Biochemist: The target is a Tyr recombinase domain-containing protein from Actinomycetota.

Target sequence: MSFDHADEQVVQVQERGRKGWLPAFRDAMLFKTAYAFGLRRNEARMLDAVDFGRNPDGAEFGEYGVVYVRHGKAKKGSPPKRRSVLTVFDWSAEILQQWNEEVRPLFATAGTGALWPSERSARVGFSQMNARFAAYRDALGLDEGLDFHSFRRSYVTHLIEDGWDARFVQEQVGHEHASTTAIYTCVSSDFRTRTLRRALDATMEAALRPARRA

Starting minibinder sequence: FIDDLLKEIMKQVDKLPEEEREEVRKMIEEVMKKPPEDREAALLKLTATSNSKALRKAVFRGLEEIGQEFDMDDGEMVIFVKLLLLAYRPF

Co-folded model of the target and the binder:
């Protein structure tokens, strides 16, 4: 009897609190993860909660020292490519741990194992991801030319600008056929003006300016 | 909305381990001292620039509680998403 009351109360609380905040929280964490590991849209979407592991050379990242990408882009007629992406940002391990421990369990579908559940199904869908990205982009006043691939482009740009080895970056993003020269062309001035970090920094700078007074 | 969120964040600060509370409390109190019209920008700046793991934890838990307790309009949802995207300074 008491367990039935507790379950009913939990359901009622979830219903009162589901005015879009859970999907918004998930979307933000999904976007951060796509950036943090340079992931393609479907690579990020298809992650499971168990697709992480320790990196002996990155002990500071704990259980989130490497991401196992199982659904990488493959040539026609080949199975999906797989790769390991090493964690390079300490904050990415923090958000993944907090997401898995504190927020992901609030989804009714969390038990199915997907890293990014939806409220009614095991995993967020492609069209849902696209629509929600566009809505956030527009609501934040970001350039209409930005798309989901911008996370991966920003990852490449920022690592190269921070002095990371081009071959390392190439391996992280799964550019099997790209030369190291191809990585440097991703840092063109036109490409850099479109990076997500620059767009968000400009938006934050505008919000932080003192209001013009009489 | 921002004032309600700051109150929830302070509740989460009170739940932090004792050795972490005072530093984080001071950070949030500095935001609360700002004129009301400046508090959103101050919180965004704090969350975007701080390296404090305890602050980030308290802010995320505050956002979680606000999401459960309040019916956010479109403008409030934009602020909510901004804080989530900027709190760990991922970009």
């Amino acid at each position: 009897m008491s367990f039935d009351h507790a379950d009913e109360q939990v359901v009622q609380v979830q219903e009162r609190g589901r005015k879009g905040w859970l999907p918004a929280f998930r979307d933000a964490m999904l976007f951060k993860t796509a950036y943090a590991f340079g992931l393609r849209r479907n690579e990020a979407r298809m992650l499971d909660a168990v697709d992480f592991g320790r990196n002996p050379d990155g002990a500071e990242f704990g259980e989130y020292g490497v991401v196992y990408v199982r659904h990488g882009k493959a040539k026609k007629g080949s199975p999906p490519k797989r790769r390991s992406v090493l964690t390079v940002f300490d904050w990415s391990a923090e958000i993944l741990q907090q997401w898995n421990e504190e927020v992901r369990p609030l989804f009714a579908t969390a038990g199915t194992g997907a890293l990014w559940p939806s409220e009614r199904s095991a995993r967020v869908g492609f069209s849902q991801m696209n629509a929600r990205f566009a809505a956030y982009r527009d609501a934040l006043g970001l350039d209409e030319g930005l798309d989901f691939h911008s996370f991966r482009r920003s990852y490449v740009t920022h690592l190269i600008e921070d002095g990371w080895d081009a071959r390392f970056v190439q391996e992280q993003v799964g550019h099997e056929h790209a030369s190291t020269t191809a990585i440097y062309t991703c840092v063109s001035s036109d490409f850099r003006t479109r990076t997500l970090r620059r767009a968000l920094d400009a938006t934050m700078e505008a919000a932080l300016r003192p209001a013009r007074r009489a | 909305f921002i004032d309600d969120l700051l109150k929830e964040i302070m509740k989460q600060v009170d739940k932090l381990p004792e050795e972490e509370r005072e530093e984080v409390r001071k950070m949030i109190e500095e935001v609360m001292k700002k004129p009301p019209e400046d508090r959103e920008a101050a919180l965004l700046k704090l969350t975007a620039t701080s390296n404090s793991k305890a602050l980030r934890k308290a802010v995320f838990r505050g956002l979680e509680e606000i999401g459960q307790e309040f019916d956010m309009d479109d403008g409030e949802m934009v602020i909510f998403v901004k804080l989530l995207l900027l709190a760990y300074r991922p970009f």

Structural biologist: All structures and effects here are computed predictions, with nothing measured in a lab.

Biochemist: What does F80A do in the binder's helix 5?

Structural biologist: The predicted effect is strongly negative. F80 rests against target W21 and A24, and with alanine no reliable binding pose emerges. Removing the ring probably leaves a hydrophobic gap.

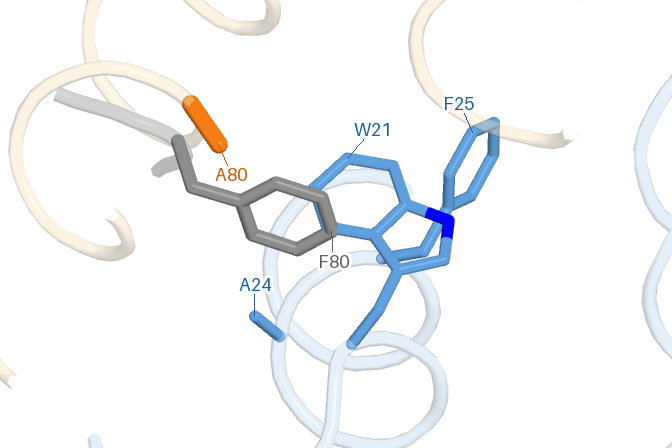
F80A beside target W21, A24 and F25, with the old side chain gray, the new one orange and target residues blue. The close-ups each come from a single predicted structure, whose polar contacts are dashed; the text follows the consensus of the predictions, so the two can differ.

Biochemist: And P90E, in the binder's tail?

Structural biologist: The modelled interface deteriorates sharply. P90 lies against target W91, and the mutant cannot be placed confidently. Flexible, charged glutamate may be a poor substitute for a rigid ring beside tryptophan.

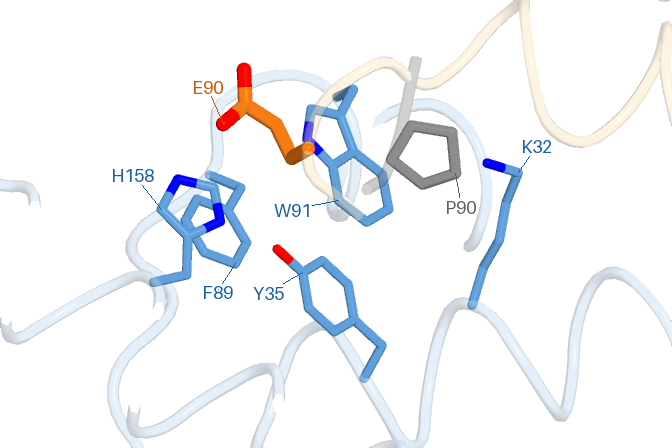
P90E with target K32, Y35 and W91.

Biochemist: What about K57E in helix 4?

Structural biologist: Its predicted effect is very negative, leaving no dependable pose. K57 only grazes target Q98, so lost contact explains little. Repulsion from nearby target E102 is one possibility.

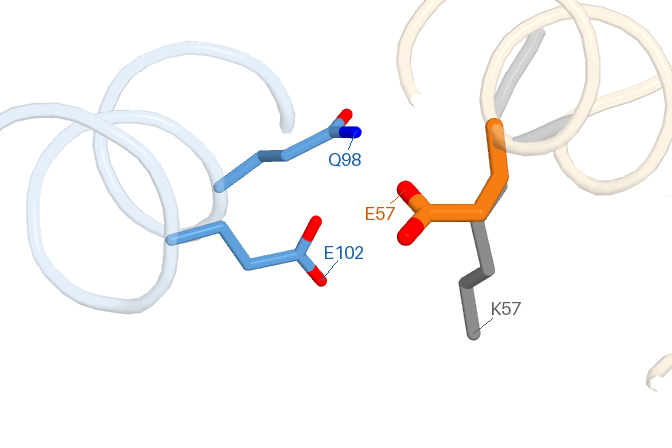
K57E laid onto the parent's pose, near target Q98 and E102.

Biochemist: How does K57L+P90K fare?

Structural biologist: The modelled interface deteriorates badly, and docking becomes uncertain. Leucine removes a charge near target Q98, while lysine replaces the proline against target W91. Either could be responsible.

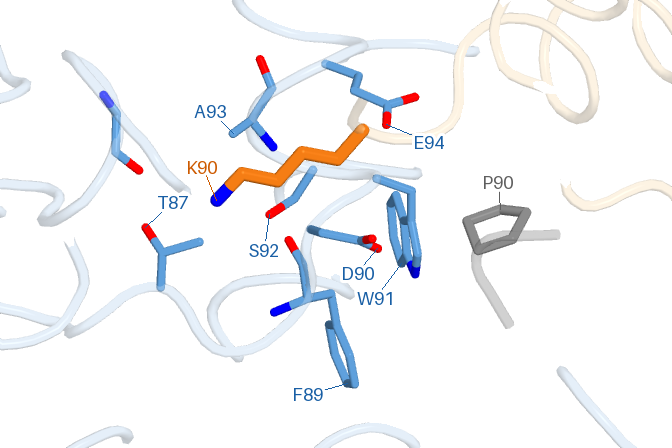
P90K on the parent's pose, near target D90, W91 and E94.

Biochemist: And F60V+R61L, both in helix 4?

Structural biologist: The pair has a large negative predicted effect, with no convincing pose. Valine shrinks a ring that touches target F25, M29 and Q98, and leucine cannot keep R61's salt bridge to target E102.

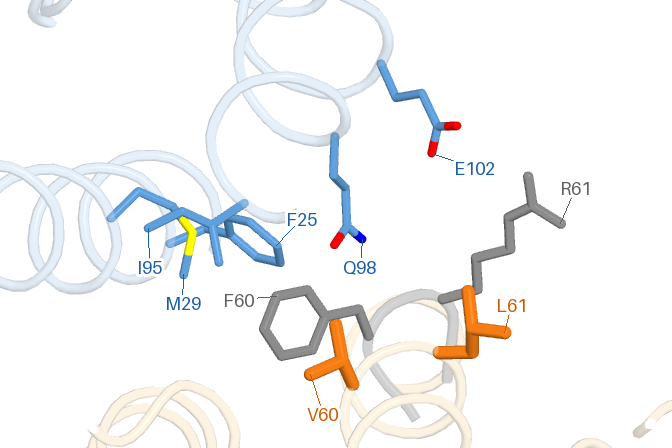
F60V+R61L with target F25, M29, Q98 and E102.

Biochemist: What happens with E69K+Y88N, in helix 4 and the tail?

Structural biologist: The modelled interface deteriorates severely, and the binder's placement is unclear. E69 has no lasting target contact, whereas Y88 meets target W91, E94 and I95 and hydrogen-bonds to Q98. Losing tyrosine is a tempting explanation, but this mutant cannot separate it from the charge reversal.

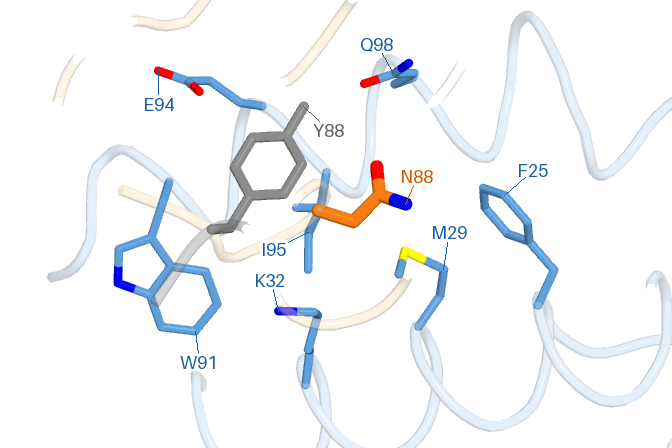
Y88N on the parent's pose, with target W91, E94, I95 and Q98.

Biochemist: How about K45R+F60D, in helices 3 and 4?

Structural biologist: The predicted effect is negative. Arginine only brushes target L208, where lysine packed. Aspartate gives up the ring's hydrophobic contacts, though its backbone hydrogen-bonds to target Q98. Binder R56 also loses its salt bridge to target E94.

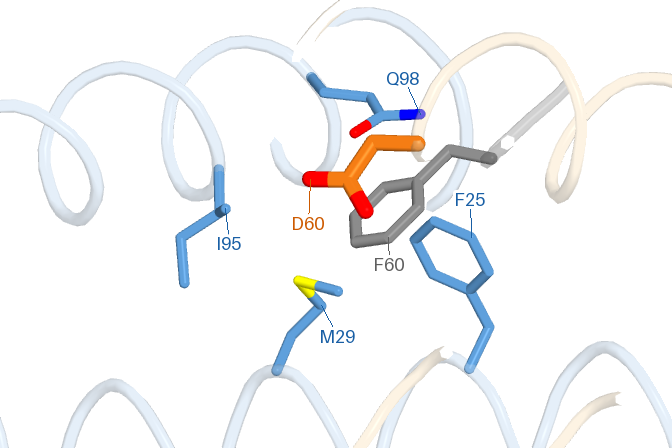
F60D with target F25, M29, I95 and Q98.

Biochemist: And D71T+L84Y, in a loop and helix 5?

Structural biologist: The modelled interface deteriorates greatly, with no trustworthy pose. D71 has no stable partner on the target, but L84 nestles against target F25 and A28. Tyrosine may be too bulky there, although the loop edit could contribute.

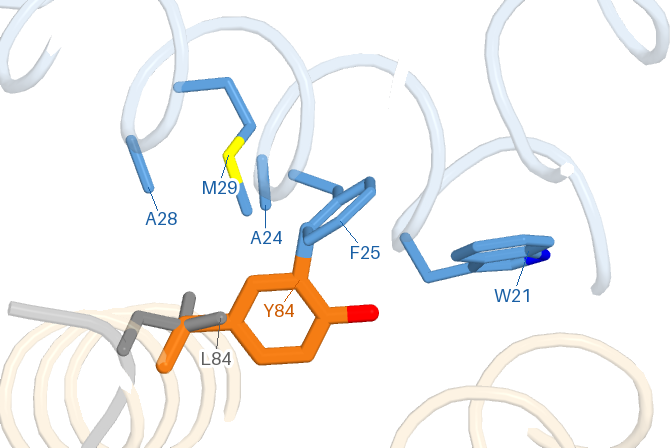
L84Y with target F25, A28 and M29.

Biochemist: What does F60V+F80M give?

Structural biologist: A negative predicted effect. Valine keeps target Q98 but loses F25 and M29, while methionine retains target W21 and A24 and adds F25. A pose survives here, so F60V alone may not explain the larger drop with F60V+R61L.

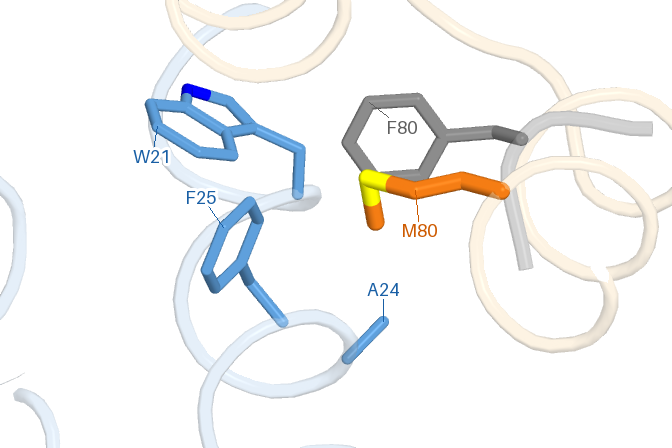
F80M with target W21, A24 and F25.

Biochemist: What about E64W in helix 4?

Structural biologist: The modelled interface deteriorates. E64 touches target W21 and sits near the like charge of target E102. Tryptophan removes that charge and adds contacts with target F25, V103 and L106. However, binder K53 and R56 lose their salt bridges to target E94, and binder Y88 its hydrogen bond to target Q98. The large ring may shift the fit.

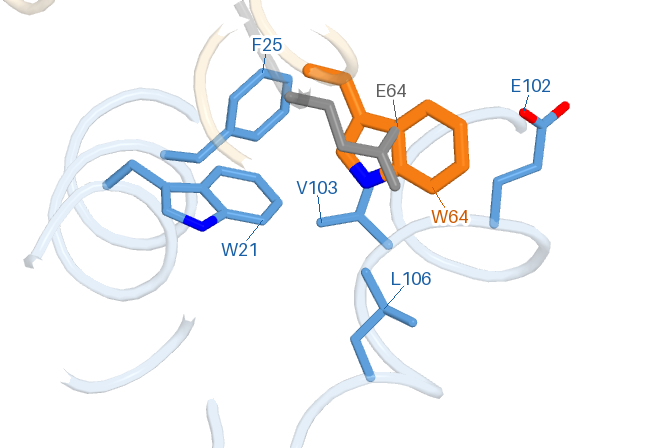
E64W with target W21, F25, E102, V103 and L106.

Biochemist: And E37M+P90K, in helix 3 and the tail?

Structural biologist: The predicted effect is heavily negative, and no clear pose remains. E37 makes no consistent target contact. Every mutant replacing P90 fares this way, suggesting that its fit against target W91 matters, though P90K never appears alone.

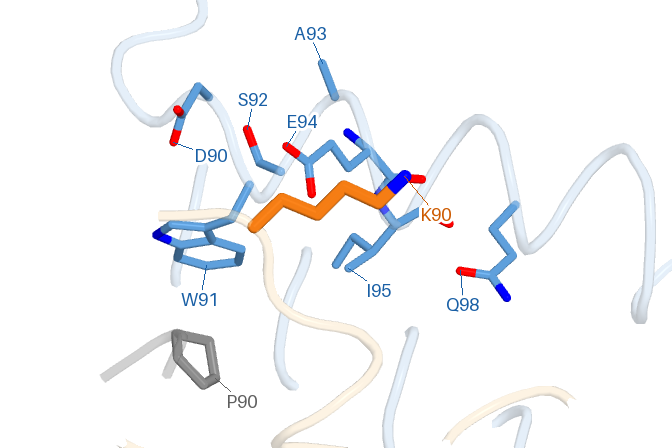
P90K on the parent's pose, beside target W91, E94 and I95.

Biochemist: What does A87M do, just after helix 5?

Structural biologist: The modelled interface improves, and this mutant becomes the parent. A87 has no steady contact, whereas M87 hydrogen-bonds through its backbone to target K32. Binder F60 trades target M29 for V103, and binder F80 gains target F25. The benefit may come from subtle repositioning, since the contacts show no direct role for the methionine side chain.

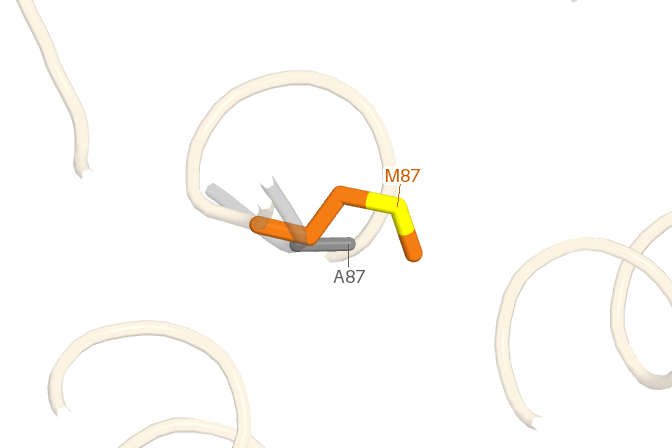
A87M, with no target residue close enough to draw.

Biochemist: On that parent, what about R56H+L85K, in helices 4 and 5?

Structural biologist: The predicted effect is strongly negative, with no reliable placement. In this parent R56 only skims target W91 and E94, while L85 sits against target A28 and F31 and bonds through its backbone to K32. Burying lysine there is plausibly costly, though histidine may share the blame.

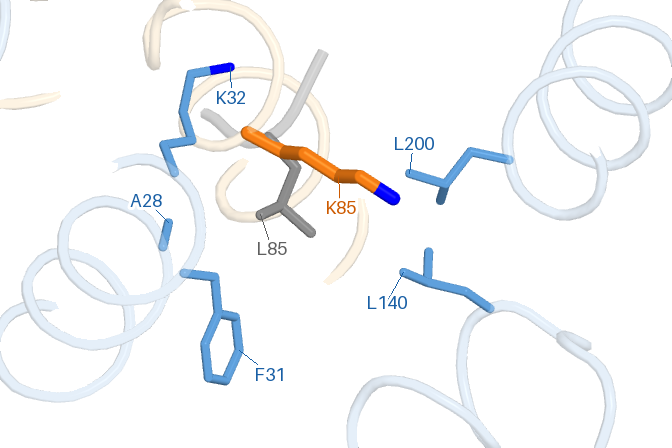
L85K on the parent's pose, with target A28, F31 and K32.

Biochemist: And F60I+L84F?

Structural biologist: The modelled interface deteriorates steeply, and the pose becomes uncertain. F60 contacts target F25, Q98 and V103, and L84 contacts target F25, A28 and M29. Both replacements remain hydrophobic, so shape probably matters around this shared patch.

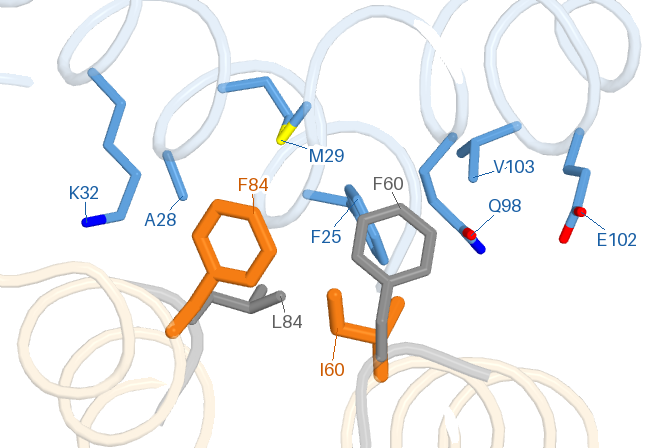
F60I+L84F with target F25, A28, M29, Q98 and V103.

Biochemist: How does A41E+E64V fare, in helices 3 and 4?

Structural biologist: The predicted effect is positive, and both edits join A87M in the parent. Where alanine touched only target L208, E41 also reaches A207 and hydrogen-bonds to the target backbone at L208 and R209. V64 settles against target W21 and F25 and removes the like charge beside E102. Binder L44 gains target A207, although binder K53 loses its salt bridges. Either edit, or both, could supply the gain.

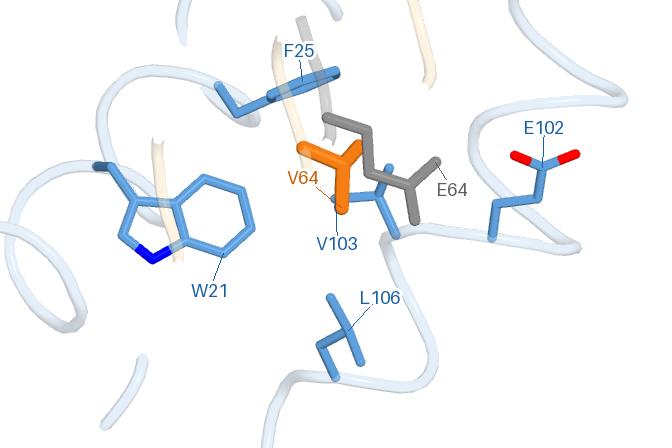
E64V with target W21, F25 and E102.

Biochemist: What does Y88N do alone on this parent?

Structural biologist: The predicted effect is about neutral, so the parent keeps tyrosine. Asparagine still touches target W91 but loses E94, I95 and the hydrogen bond to Q98. Those contacts seem dispensable here, so the E69K+Y88N result may reflect E69K or the different parent.

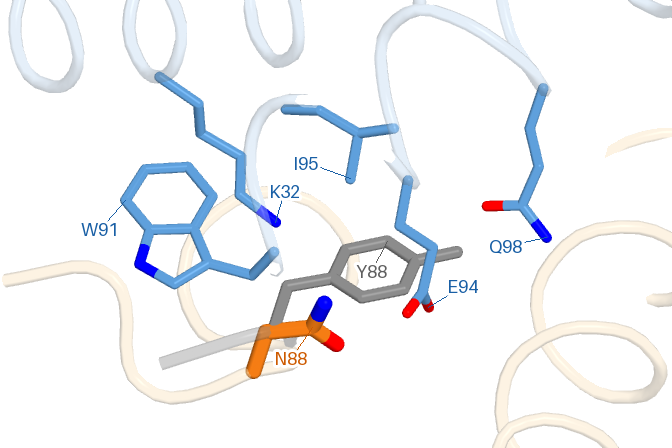
Y88N with target W91, E94, I95 and Q98.

Biochemist: And L84M?

Structural biologist: The modelled interface deteriorates. Methionine keeps target F25 and A28 but loses M29, even as binder K53 regains its salt bridge to target E94. Leucine's branched shape seems to fit this spot better.

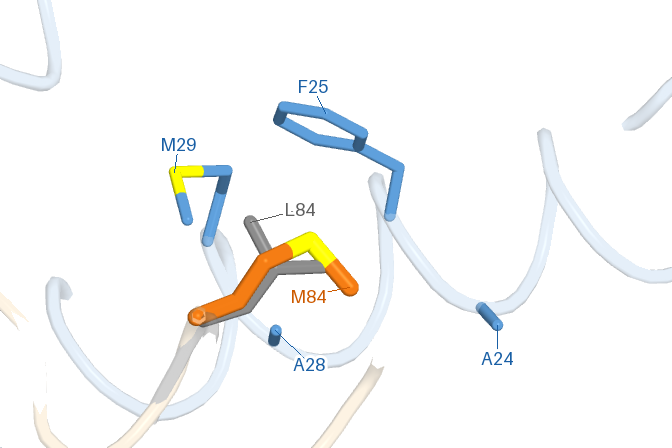
L84M with target F25, A28 and M29.

Biochemist: What about F80A on this parent?

Structural biologist: Its predicted effect is again strongly negative, although a pose remains. Alanine touches target W21 but cannot reach F25, and binder L44 and Q68 lose target A207 and W21, respectively. The retained edits apparently cannot make up for the missing ring.

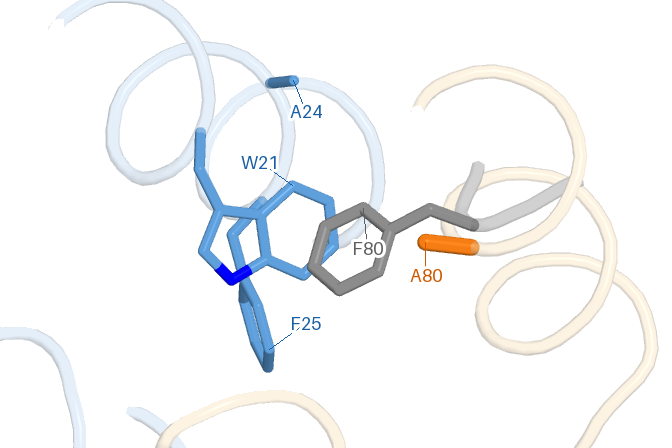
F80A with target W21, A24 and F25.

Biochemist: Which design is best overall?

Structural biologist: The one carrying A41E+E64V+A87M, whose modelled interface is confident and greatly improved over the start.

Final sequence: FIDDLLKEIMKQVDKLPEEEREEVRKMIEEVMKKPPEDREEALLKLTATSNSKALRKAVFRGLVEIGQEFDMDDGEMVIFVKLLLLMYRPF

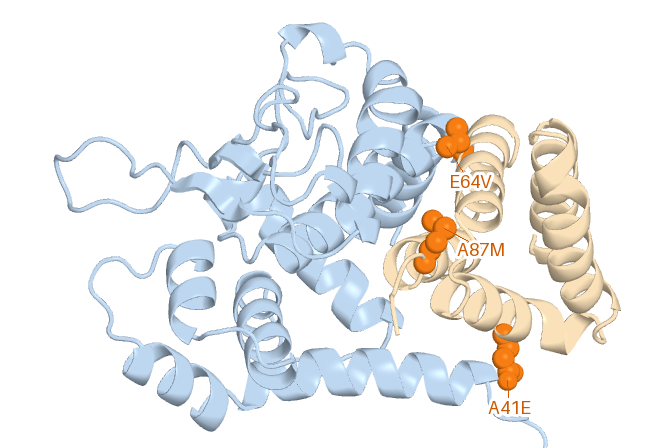
The final complex, with the target pale blue, the binder pale orange and the A41E+E64V+A87M side chains as orange spheres.

Biochemist: So what does this target want from a binder?

Structural biologist: The predictions favor closely fitted hydrophobic side chains along the target helix bearing W21, F25 and A28: phenylalanine at binder 80, leucine at 84 and, judging from paired edits, phenylalanine at 60 and leucine at 85. They also favor methionine at binder 87, proline at 90 against target W91, and keeping lysine at 57. Valine at binder 64 is favored together with glutamate at 41, which bonds to the target's backbone. Binder R56 and R61 supply salt bridges to target E94 and E102, while binder 88 tolerates asparagine in the final design.

The predictions argue against shrinking the two phenylalanines, reshaping binder 84, putting tryptophan at 64 or glutamate at 57, and probably against charges at 60, 85 or 90. Added contacts alone do not ensure a better modelled interface.